The target is a DUF1223 domain-containing protein from Parvibaculaceae.

Target sequence: MTALPQITSRASMRIAAPALLAAAMLMPASAQARPAVVELFTSQGCSSCPPADALINEVAPRDDVIALTYNITYWDYLGWRDTLGREEHTQRQEAYAQHFMDRKYTPQLIIDGETHMPGSRQQASRKAINDQVDSVEGAGALVTTPTDDGFAVTADATAGSQTAAVWLVQYDVAHEVMITRGENAGETITYSNVVRDIIRLDDWDTSKPLSIDLAKDMLMEGDHDGCAIIVQQAGEYGVGKVLTAARIDMALMN

Starting minibinder: NAENDKRAEYARLDVDQIADDPGFAESQMSAIEKALERLVDAGNEDAKELLKEIRRLKEEARRRRQ

Predicted starting complex, target first:
């Protein structure tokens, strides 16, 4: 019997447990599953949109989700111009509308480029996000690796051949907007992961390895604090089912 | 003109969206109605039918609150 049972407990955990703790610490917390991609099309001028914006704020911190906000332009004619709105966001939503053979709407939540629903239905939307997170399988890991000149984006070839679009999405982590006119006048709304640029990097034949070099000065342009790569089936309109996705950890770029 | 044609296209999206979701705020419907009235006054023919539809949707929403 040791006179120091508390020290023996802690020392025993250090000595007896390092390999077991290392094995537990080697259990990948989502390391093999890619994140689900959640895209919200929203507007400061849309009276039903604030609950969906709040849902994106709730899920944006999750490691198993890449949540992105796209402010659109087609409510602007009603007397409040969306200060985060970009025509490129409306164009991406139009590509999805053509792909789904359905109309644009706000708030539109699109999950992995293959399902959509009104983001204002918060409980249903949260459930759909969680269901997709639980069911995702990577088509092979999309690997982002820091280099001297930026990042390398790589993936292994898959069995079979399909054409995928590879998108770089650059975003601001948060915007707080005081809305002074229109349907949401008097509200202050926080938007998470507000997309600033959407760049088509490549058309990838998935039967071949993917290898893209991203230059440091391209990633640093515009002083954005977030980046992600989205790989999705290239349908007729350049959007479709998300095959894989990854964040670029901008903190690893010196 | 081309700008008013674009506004009418956007108003159609909004009217159709509201027709599919009757829970939209009446104040939003009123804002759309005013925009459509301006388009009708500017001679846009498509806006005439949309104006009838948004007025119907507003009346329907008012009845639901009674």
């Amino acid at each position: 019997m040791t006179a120091l049972p508390q020290i023996t407990s802690r020392a025993s955990m250090r000595i007896a447990a390092p390999a077991l703790l290392a094995a537990a610490m080697l259990m990948p917390a989502s390391a093999q599953a890619r994140p689900a991609v959640v895209e919200l099309f929203t507007s400061q001028g849309c009276s039903s949109c604030p609950p969906a914006d709040a849902l994106i704020n709730e899920v944006a911190p999750r490691d198993d989700v890449i949540a992105l906000t796209y402010n659109i332009t087609y409510w602007d004619y009603l007397g409040w111009r969306d200060t985060l709105g970009r025509e490129e966001h409306t164009q991406r939503q139009e590509a999805y509308a053509q792909h789904f053979m359905d109309r644009k709407y706000t708030p539109q939540l699109i999950i992995d480029g293959e399902t959509h629903m009104p983001g204002s239905r918060q409980q249903a939307s949260r459930k759909a996000i969680n269901d997709q997170v639980d069911s995702v399988e990577g088509a092979g890991a999309l690997v982002t690796t820091p280099t001297d000149d930026g990042f390398a984006v790589t993936a292994d070839a898959t069995a079979g051949s399909q054409t995928a679009a590879v998108w770089l999405v650059q975003y601001d982590v948060a915007h707080e907007v005081m809305i002074t006119r229109g349907e949401n006048a008097g509200e202050t709304i926080t938007y998470s992961n507000v997309v600033r640029d959407i760049i088509r990097l490549d058309d990838w034949d998935t039967s071949k390895p993917l290898s893209i070099d991203l230059a440091k000065d391209m990633l640093m342009e515009g002083d954005h604090d977030g980046c992600a790569i989205i790989v999705q089936q290239a349908g007729e309109y350049g959007v479709g089912k998300v095959l894989t996705a990854a964040r670029i950890d901008m903190a690893l770029m010196n | 003109n081309a700008e008013n044609d674009k506004r009418a296209e956007y108003a159609r999206l909004d009217v159709d969206q509201i027709a599919d979701d009757p829970g939209f705020a009446e104040s939003q419907m009123s804002a759309i109605e005013k925009a459509l009235e301006r388009l009708v006054d500017a001679g846009n023919e498509d806006a005439k039918e949309l104006l009838k539809e948004i007025r119907r949707l507003k009346e329907e929403a008012r009845r639901r609150r009674q």

All structures and binding outcomes here are computed, not measured.

The predicted effect of Q28D on target engagement is a large drop from the starting baseline. In the binder's second helix, Q28 hydrogen bonds to target G45, S47 and E183 and rests against target W75. Aspartate is shorter and negatively charged, which may upset that network in this sequence, but the design has no reliable pose to check.

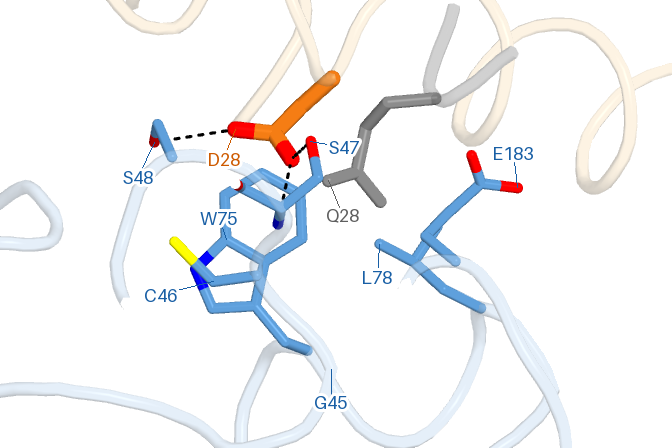
Q28D near target G45, S47, W75 and E183, with the old side chain gray, the new one orange and target residues blue. Throughout, dashed lines are the polar contacts of just the one model drawn; the text goes by what most predictions agree on, which may be fewer bonds.

What D16E does to predicted binding is strengthen it, so this design becomes the baseline. In the first helix, D16 lies against target R103, while the longer E16 only grazes it. Elsewhere, the backbone of binder A25 gains a hydrogen bond to target S48, binder Q28 loses its backbone bond to target E183, and binder I32 leaves target W75. These exchanges don't clearly explain the gain.

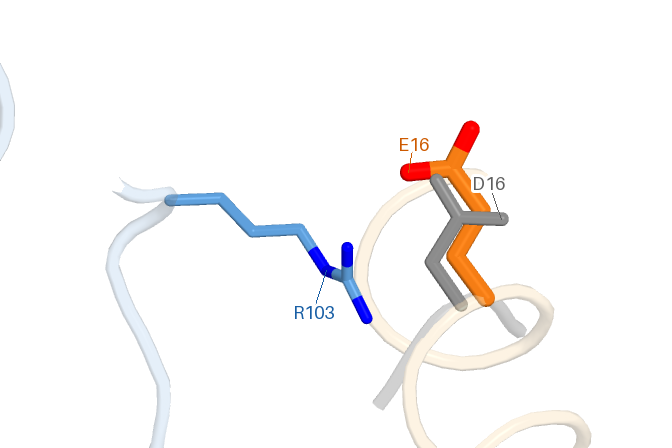
D16E beside target R103.

With N1S and Q17Y, the binder is predicted to bind far less tightly, and it has no dependable placement. Binder N1 makes no lasting contact, whereas Q17 in the first helix hydrogen bonds to the backbone of target T106. That makes Q17Y the likelier cause, though this design doesn't separate the two.

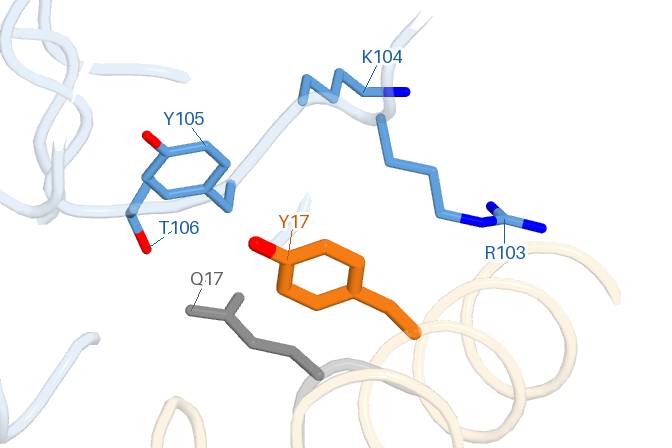
Q17Y near target R103, K104, Y105 and T106.

Together, D14Q, Q17Y and D20E sharply reduce predicted engagement. All three alter polar contacts along the first helix: in the baseline, D14 hydrogen bonds to target Y77, Q17 bonds to target T106, and D20 forms a salt bridge with target R103. The new pose is too uncertain to say which survive.

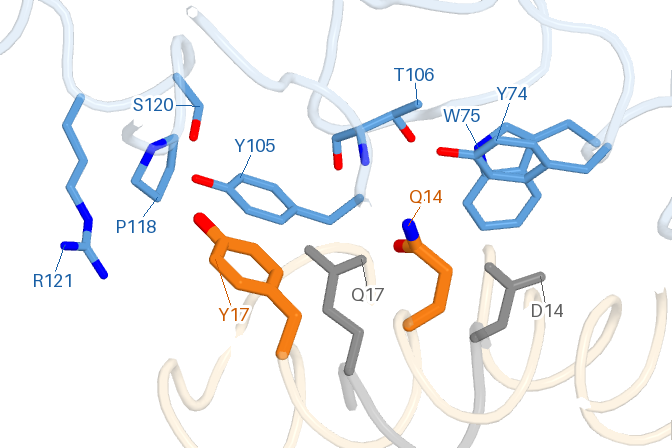
D14Q and Q17Y with target Y74, W75, Y105 and T106.

What A11S, E16D and S27P do to computed binding is weaken it greatly, leaving no trustworthy pose. In the baseline, binder A11 touches target Y77, E16 skims target R103, and S27 hydrogen bonds to target E183. Proline removes that hydroxyl and constrains the start of the second helix, a plausible cost that isn't isolated here.

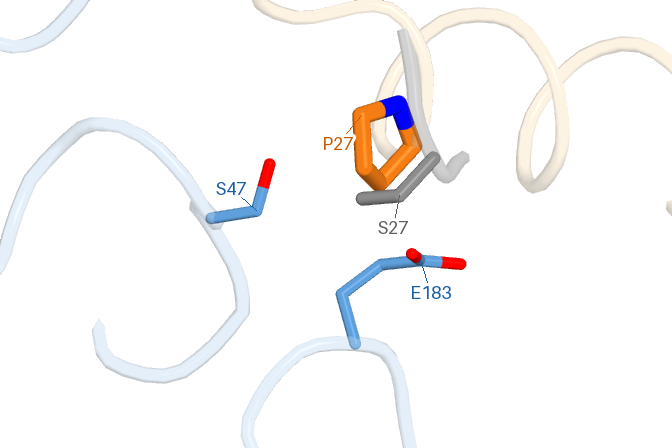
S27P beside target S47 and E183.

With A25Y, the binder is expected to hold the target much less tightly. This loop alanine bonds through its backbone to target S48, while the tyrosine lies against target W75 and Y105, and the pose shifts. Binder F24 and A31 gain contacts, but Y10 and L13 leave target Y74, and Q17 loses its bond to target T106. The large ring seems to fit only by displacing the first helix.

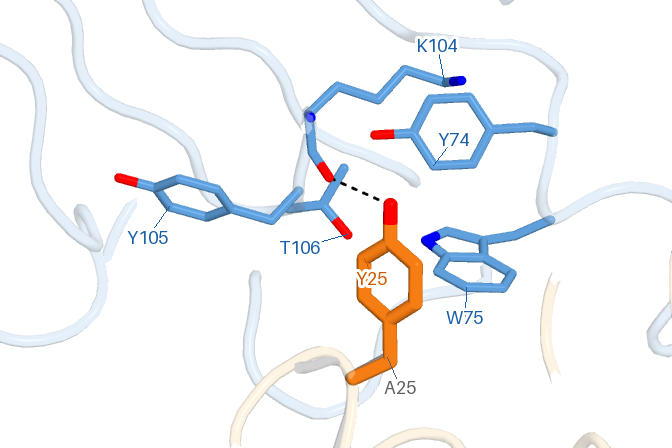
A25Y near target W75 and Y105, with the old binder laid onto the new pose.

Modelled engagement falls steeply with L13K, F24N and I32Y, and no clear binding position emerges. In the baseline, L13 covers target Y74, loop residue F24 sits against target S48 and W75, and I32 meets target L78. Making all three hydrophobic side chains more polar probably suits these largely nonpolar patches poorly.

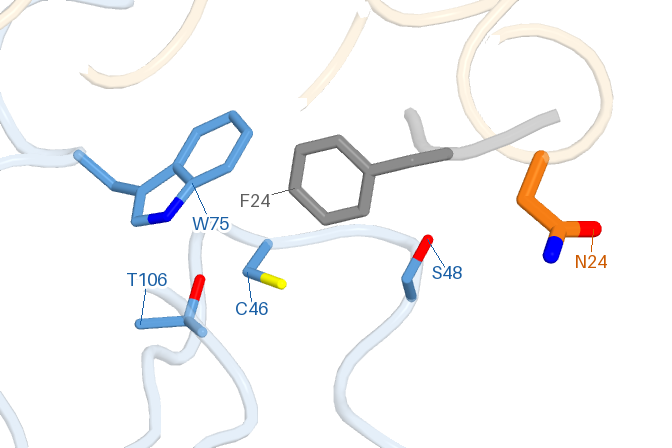
F24N near target C46, S48 and W75, with the variant laid onto the earlier design's pose.

Pairing Q17Y with Q28D weakens predicted binding severely. It replaces both the glutamine that bonds to target T106 and the one that bonds to target G45 and S47. Neither change rescues the other, and the new contacts can't be assigned with confidence.

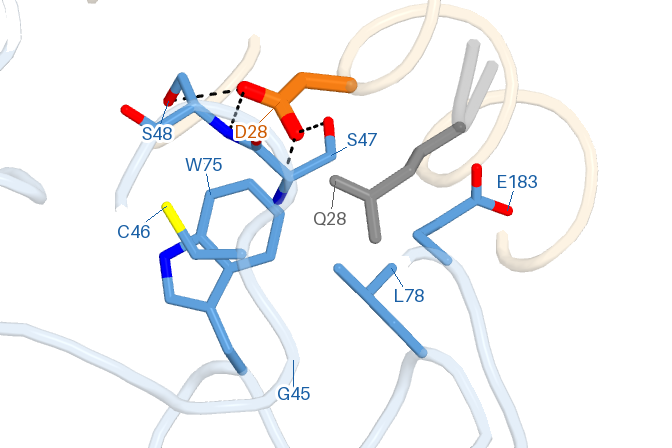
Q28D among target G45, S47, W75 and E183.

With R7D, E16G and A25P, the binder is modelled as binding less tightly. In the first helix, D7 settles against target Y77, which the arginine only brushes, and position 16 stays at the fringe of target R103. In the loop, P25 lacks alanine's backbone bond to target S48, and binder F24 also leaves that serine. Binder Y10 gains a bond to target T73 and Q28 regains one to target E183, but these may not offset a constrained loop and a glycine that loosens the helix.

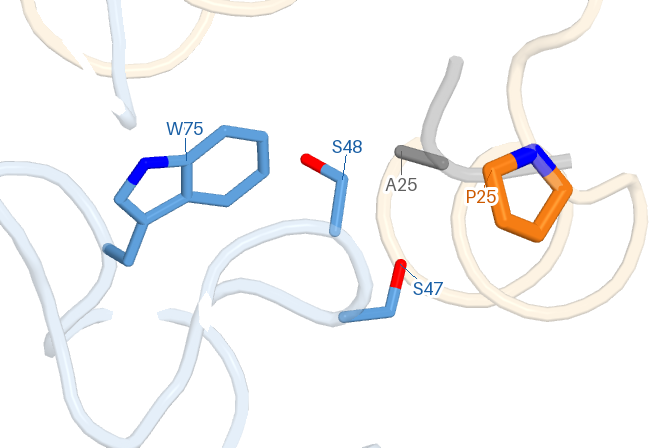
A25P near target S47, S48 and W75.

The effect of Q28D alone, now on the E16 baseline, is again a large loss of predicted engagement. The glutamine's bonds to target G45 and S47 give way to an unresolved pose, so binder E16 is apparently not enough to accommodate this aspartate.

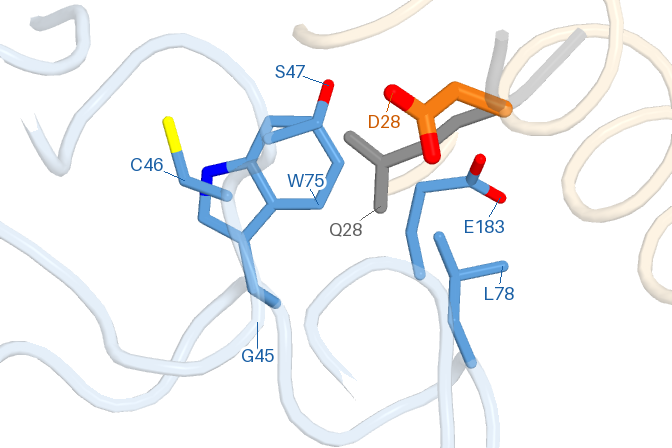
Q28D near target G45, S47, W75 and E183, with the variant laid onto the earlier design's pose.

What E16D, F24L and Q28H do to expected binding is weaken it drastically. The design undoes the earlier gain at position 16, shrinks the loop side chain lying on target S48 and W75, and puts a rigid ring where glutamine bonds to target G45 and S47. With no credible pose, any of the three could be responsible.

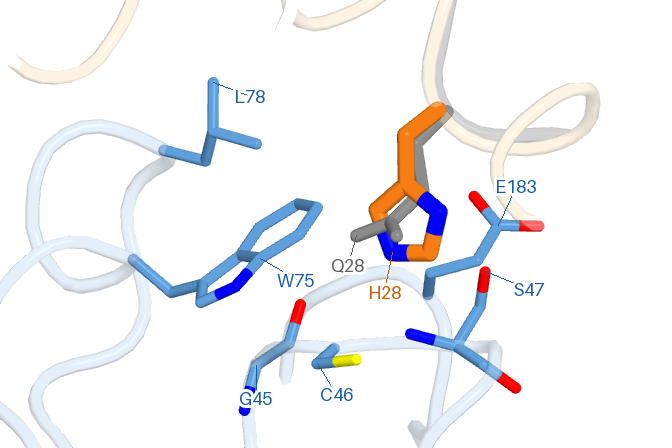
Q28H near target G45, S47, W75 and E183, with the variant laid onto the earlier design's pose.

With R7E, Y10D and D14Q, the binder is predicted to bind more tightly, and all three join E16 in the baseline. E7 makes fuller contact with target Y77 than the arginine does, and D10 keeps the tyrosine's contacts with target Y74 and Y77. Q14 still touches target W75 and bonds to target Y77, and it adds a hydrogen bond to the backbone of target Y74. An amide can donate a bond where aspartate cannot, which may help, though the changes share the credit. Elsewhere, binder Q28 recovers its backbone bond to target E183, while A11 leaves target Y77 and A25 loses its bond to target S48.

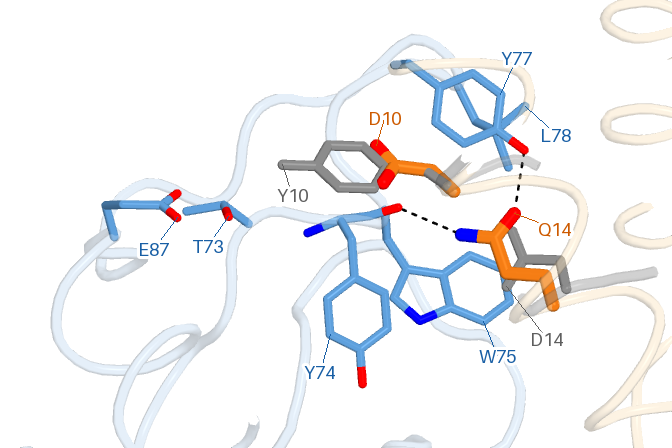
D14Q and Y10D beside target Y74, W75 and Y77.

Computed engagement drops far below this new baseline with Q14H, F24A and I32H. H14 keeps the bond to target Y74 but not the one to target Y77, which instead bonds to binder H32 and R38. A24 gives up phenylalanine's contacts with target C46, S48 and W75. Binder Q17, S27 and Q28 also lose bonds to target T106, E183 and G45, respectively, so the gains around target Y77 and L78 seem to come at the expense of the rest of the interface.

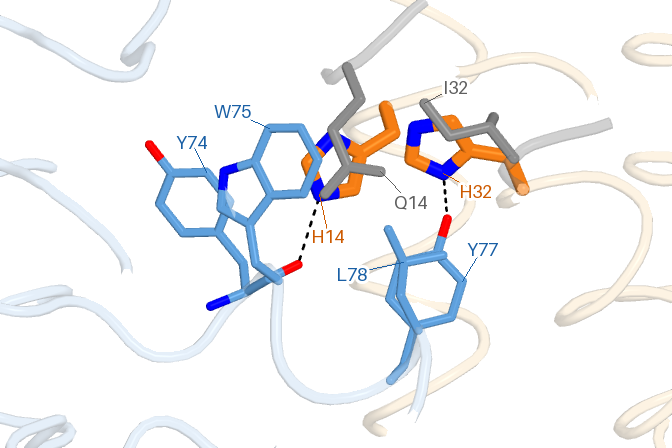
Q14H and I32H around target Y74, W75, Y77 and L78.

What A25F and S27N do to predicted binding is weaken it. A25 has only glancing contact with target S47 and E183, whereas F25 lies on target S48 and W75, and binder F24 loses that tryptophan. N27 bonds to target S47 in place of target E183, and binder Q28 loses its backbone bond to the same glutamate. As with tyrosine, a ring at position 25 may gain contacts only by disturbing others, though S27N could contribute too.

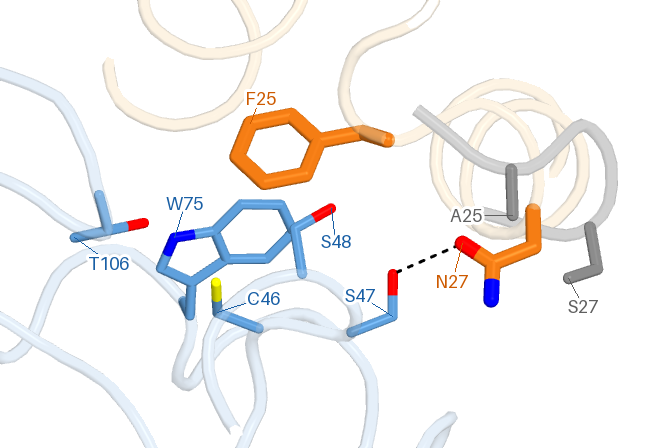
A25F and S27N near target S47, S48 and W75, with the old binder laid onto the new pose.

With Q17Y on its own, the binder is expected to bind less tightly. Both side chains rest against target Y105, but only glutamine hydrogen bonds to the backbone of target T106. No other contact changes, so that bond is the likely loss, consistent with the poor showing of every earlier design carrying Q17Y.

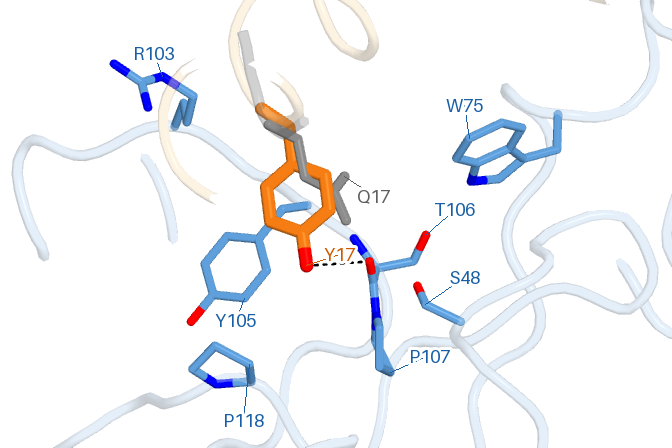
Q17Y beside target Y105, T106 and P107.

The effect of E7D, L13F and A35I on modelled engagement is a steep decline. Binder positions 7 and 35, one on each helix, touch target Y77 before and after. F13 keeps leucine's contact with target K104 but loses target Y74. Extra bulk at 13 or 35 may fit poorly, but the contacts don't account for so large a drop.

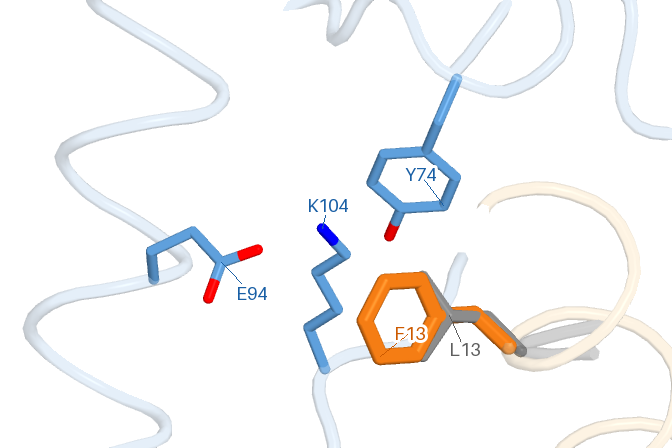
L13F near target Y74, E94 and K104.

What F24M does to predicted binding is leave it about as is, so the baseline keeps F24. Phenylalanine lies on target C46, S48 and W75, while methionine reaches target P118 instead, and binder A11 returns to target Y77. A flexible hydrophobic side chain can apparently trade one patch for another here.

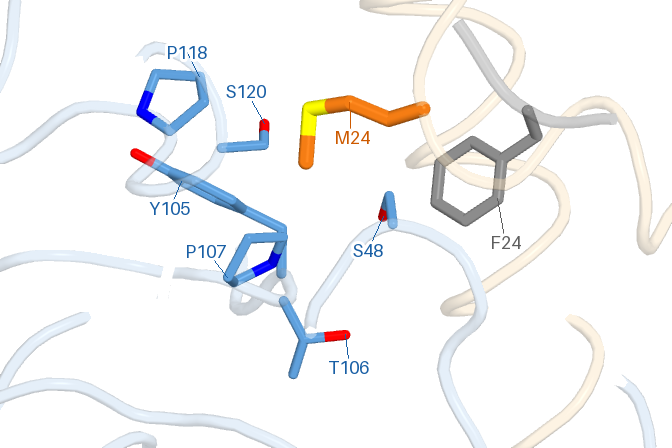
F24M near target S48, T106 and P118, with the old binder laid onto the new pose.

With D20E and Q28D, the binder is predicted to bind more tightly, and both changes are kept. E20 preserves the salt bridge to target R103. D28 still bonds to the backbone and side chain of target S47 and touches target W75, but it loses the bonds to target G45 and E183 and sits close to the latter's negative charge. Binder S27 also loses its bond to target E183, while A11 meets target Y77, F24 reaches target T106, and A25 bonds to target S48 again. Since Q28D alone fares badly twice, its tolerance here probably depends on the longer E20, the changes at 7, 10 and 14, or both.

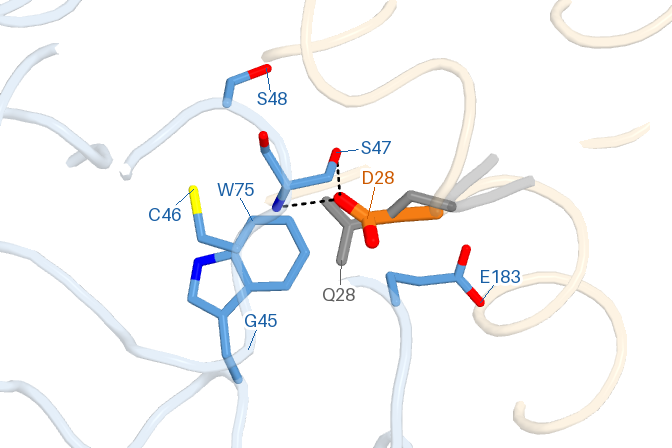
Q28D among target G45, S47, S48, W75 and E183.

This last design is the best overall, with predicted binding far better than at the start. It carries R7E, Y10D, D14Q, D16E, D20E and Q28D.

Final minibinder: NAENDKEAEDARLQVEQIAEDPGFAESDMSAIEKALERLVDAGNEDAKELLKEIRRLKEEARRRRQ

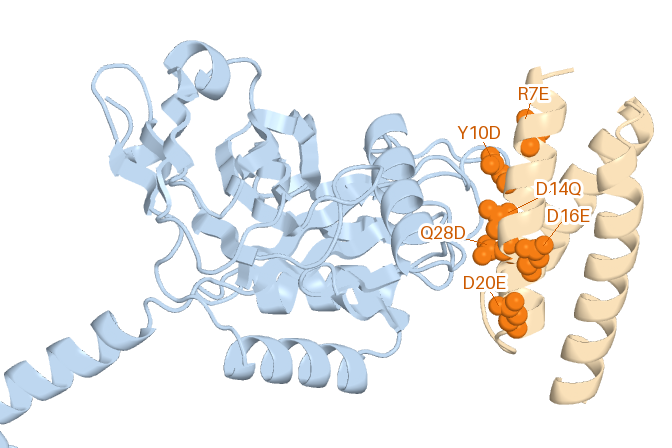
The final complex, with the target pale blue, the binder pale orange and side chains that differ from the start as orange spheres.

The predictions favor a first helix that lies along target Y74, W75 and Y77 and offers amides to the target's backbone: glutamine at 14 for target Y74, and glutamine at 17 for target T106. Glutamates at 16 and 20 suit target R103, and both form salt bridges with it in the final design. Acidic residues are accepted at 7 and 10, alongside leucine at 13, isoleucine at 32 and alanines at 11 and 35.

Around target S47 and S48, the predictions favor a sizeable hydrophobic side chain at binder position 24, either phenylalanine or methionine, then alanine at 25, serine at 27 and a hydrogen-bonding side chain at 28. Glutamine serves there across several baselines, while aspartate does well only in the final combination. The clearest things to avoid are tyrosine at 17 and an aromatic ring at 25. Proline at 25 or 27, a small or polar residue at 24, and added bulk at 13 or 35 also look unfavorable, though each is seen only alongside other changes.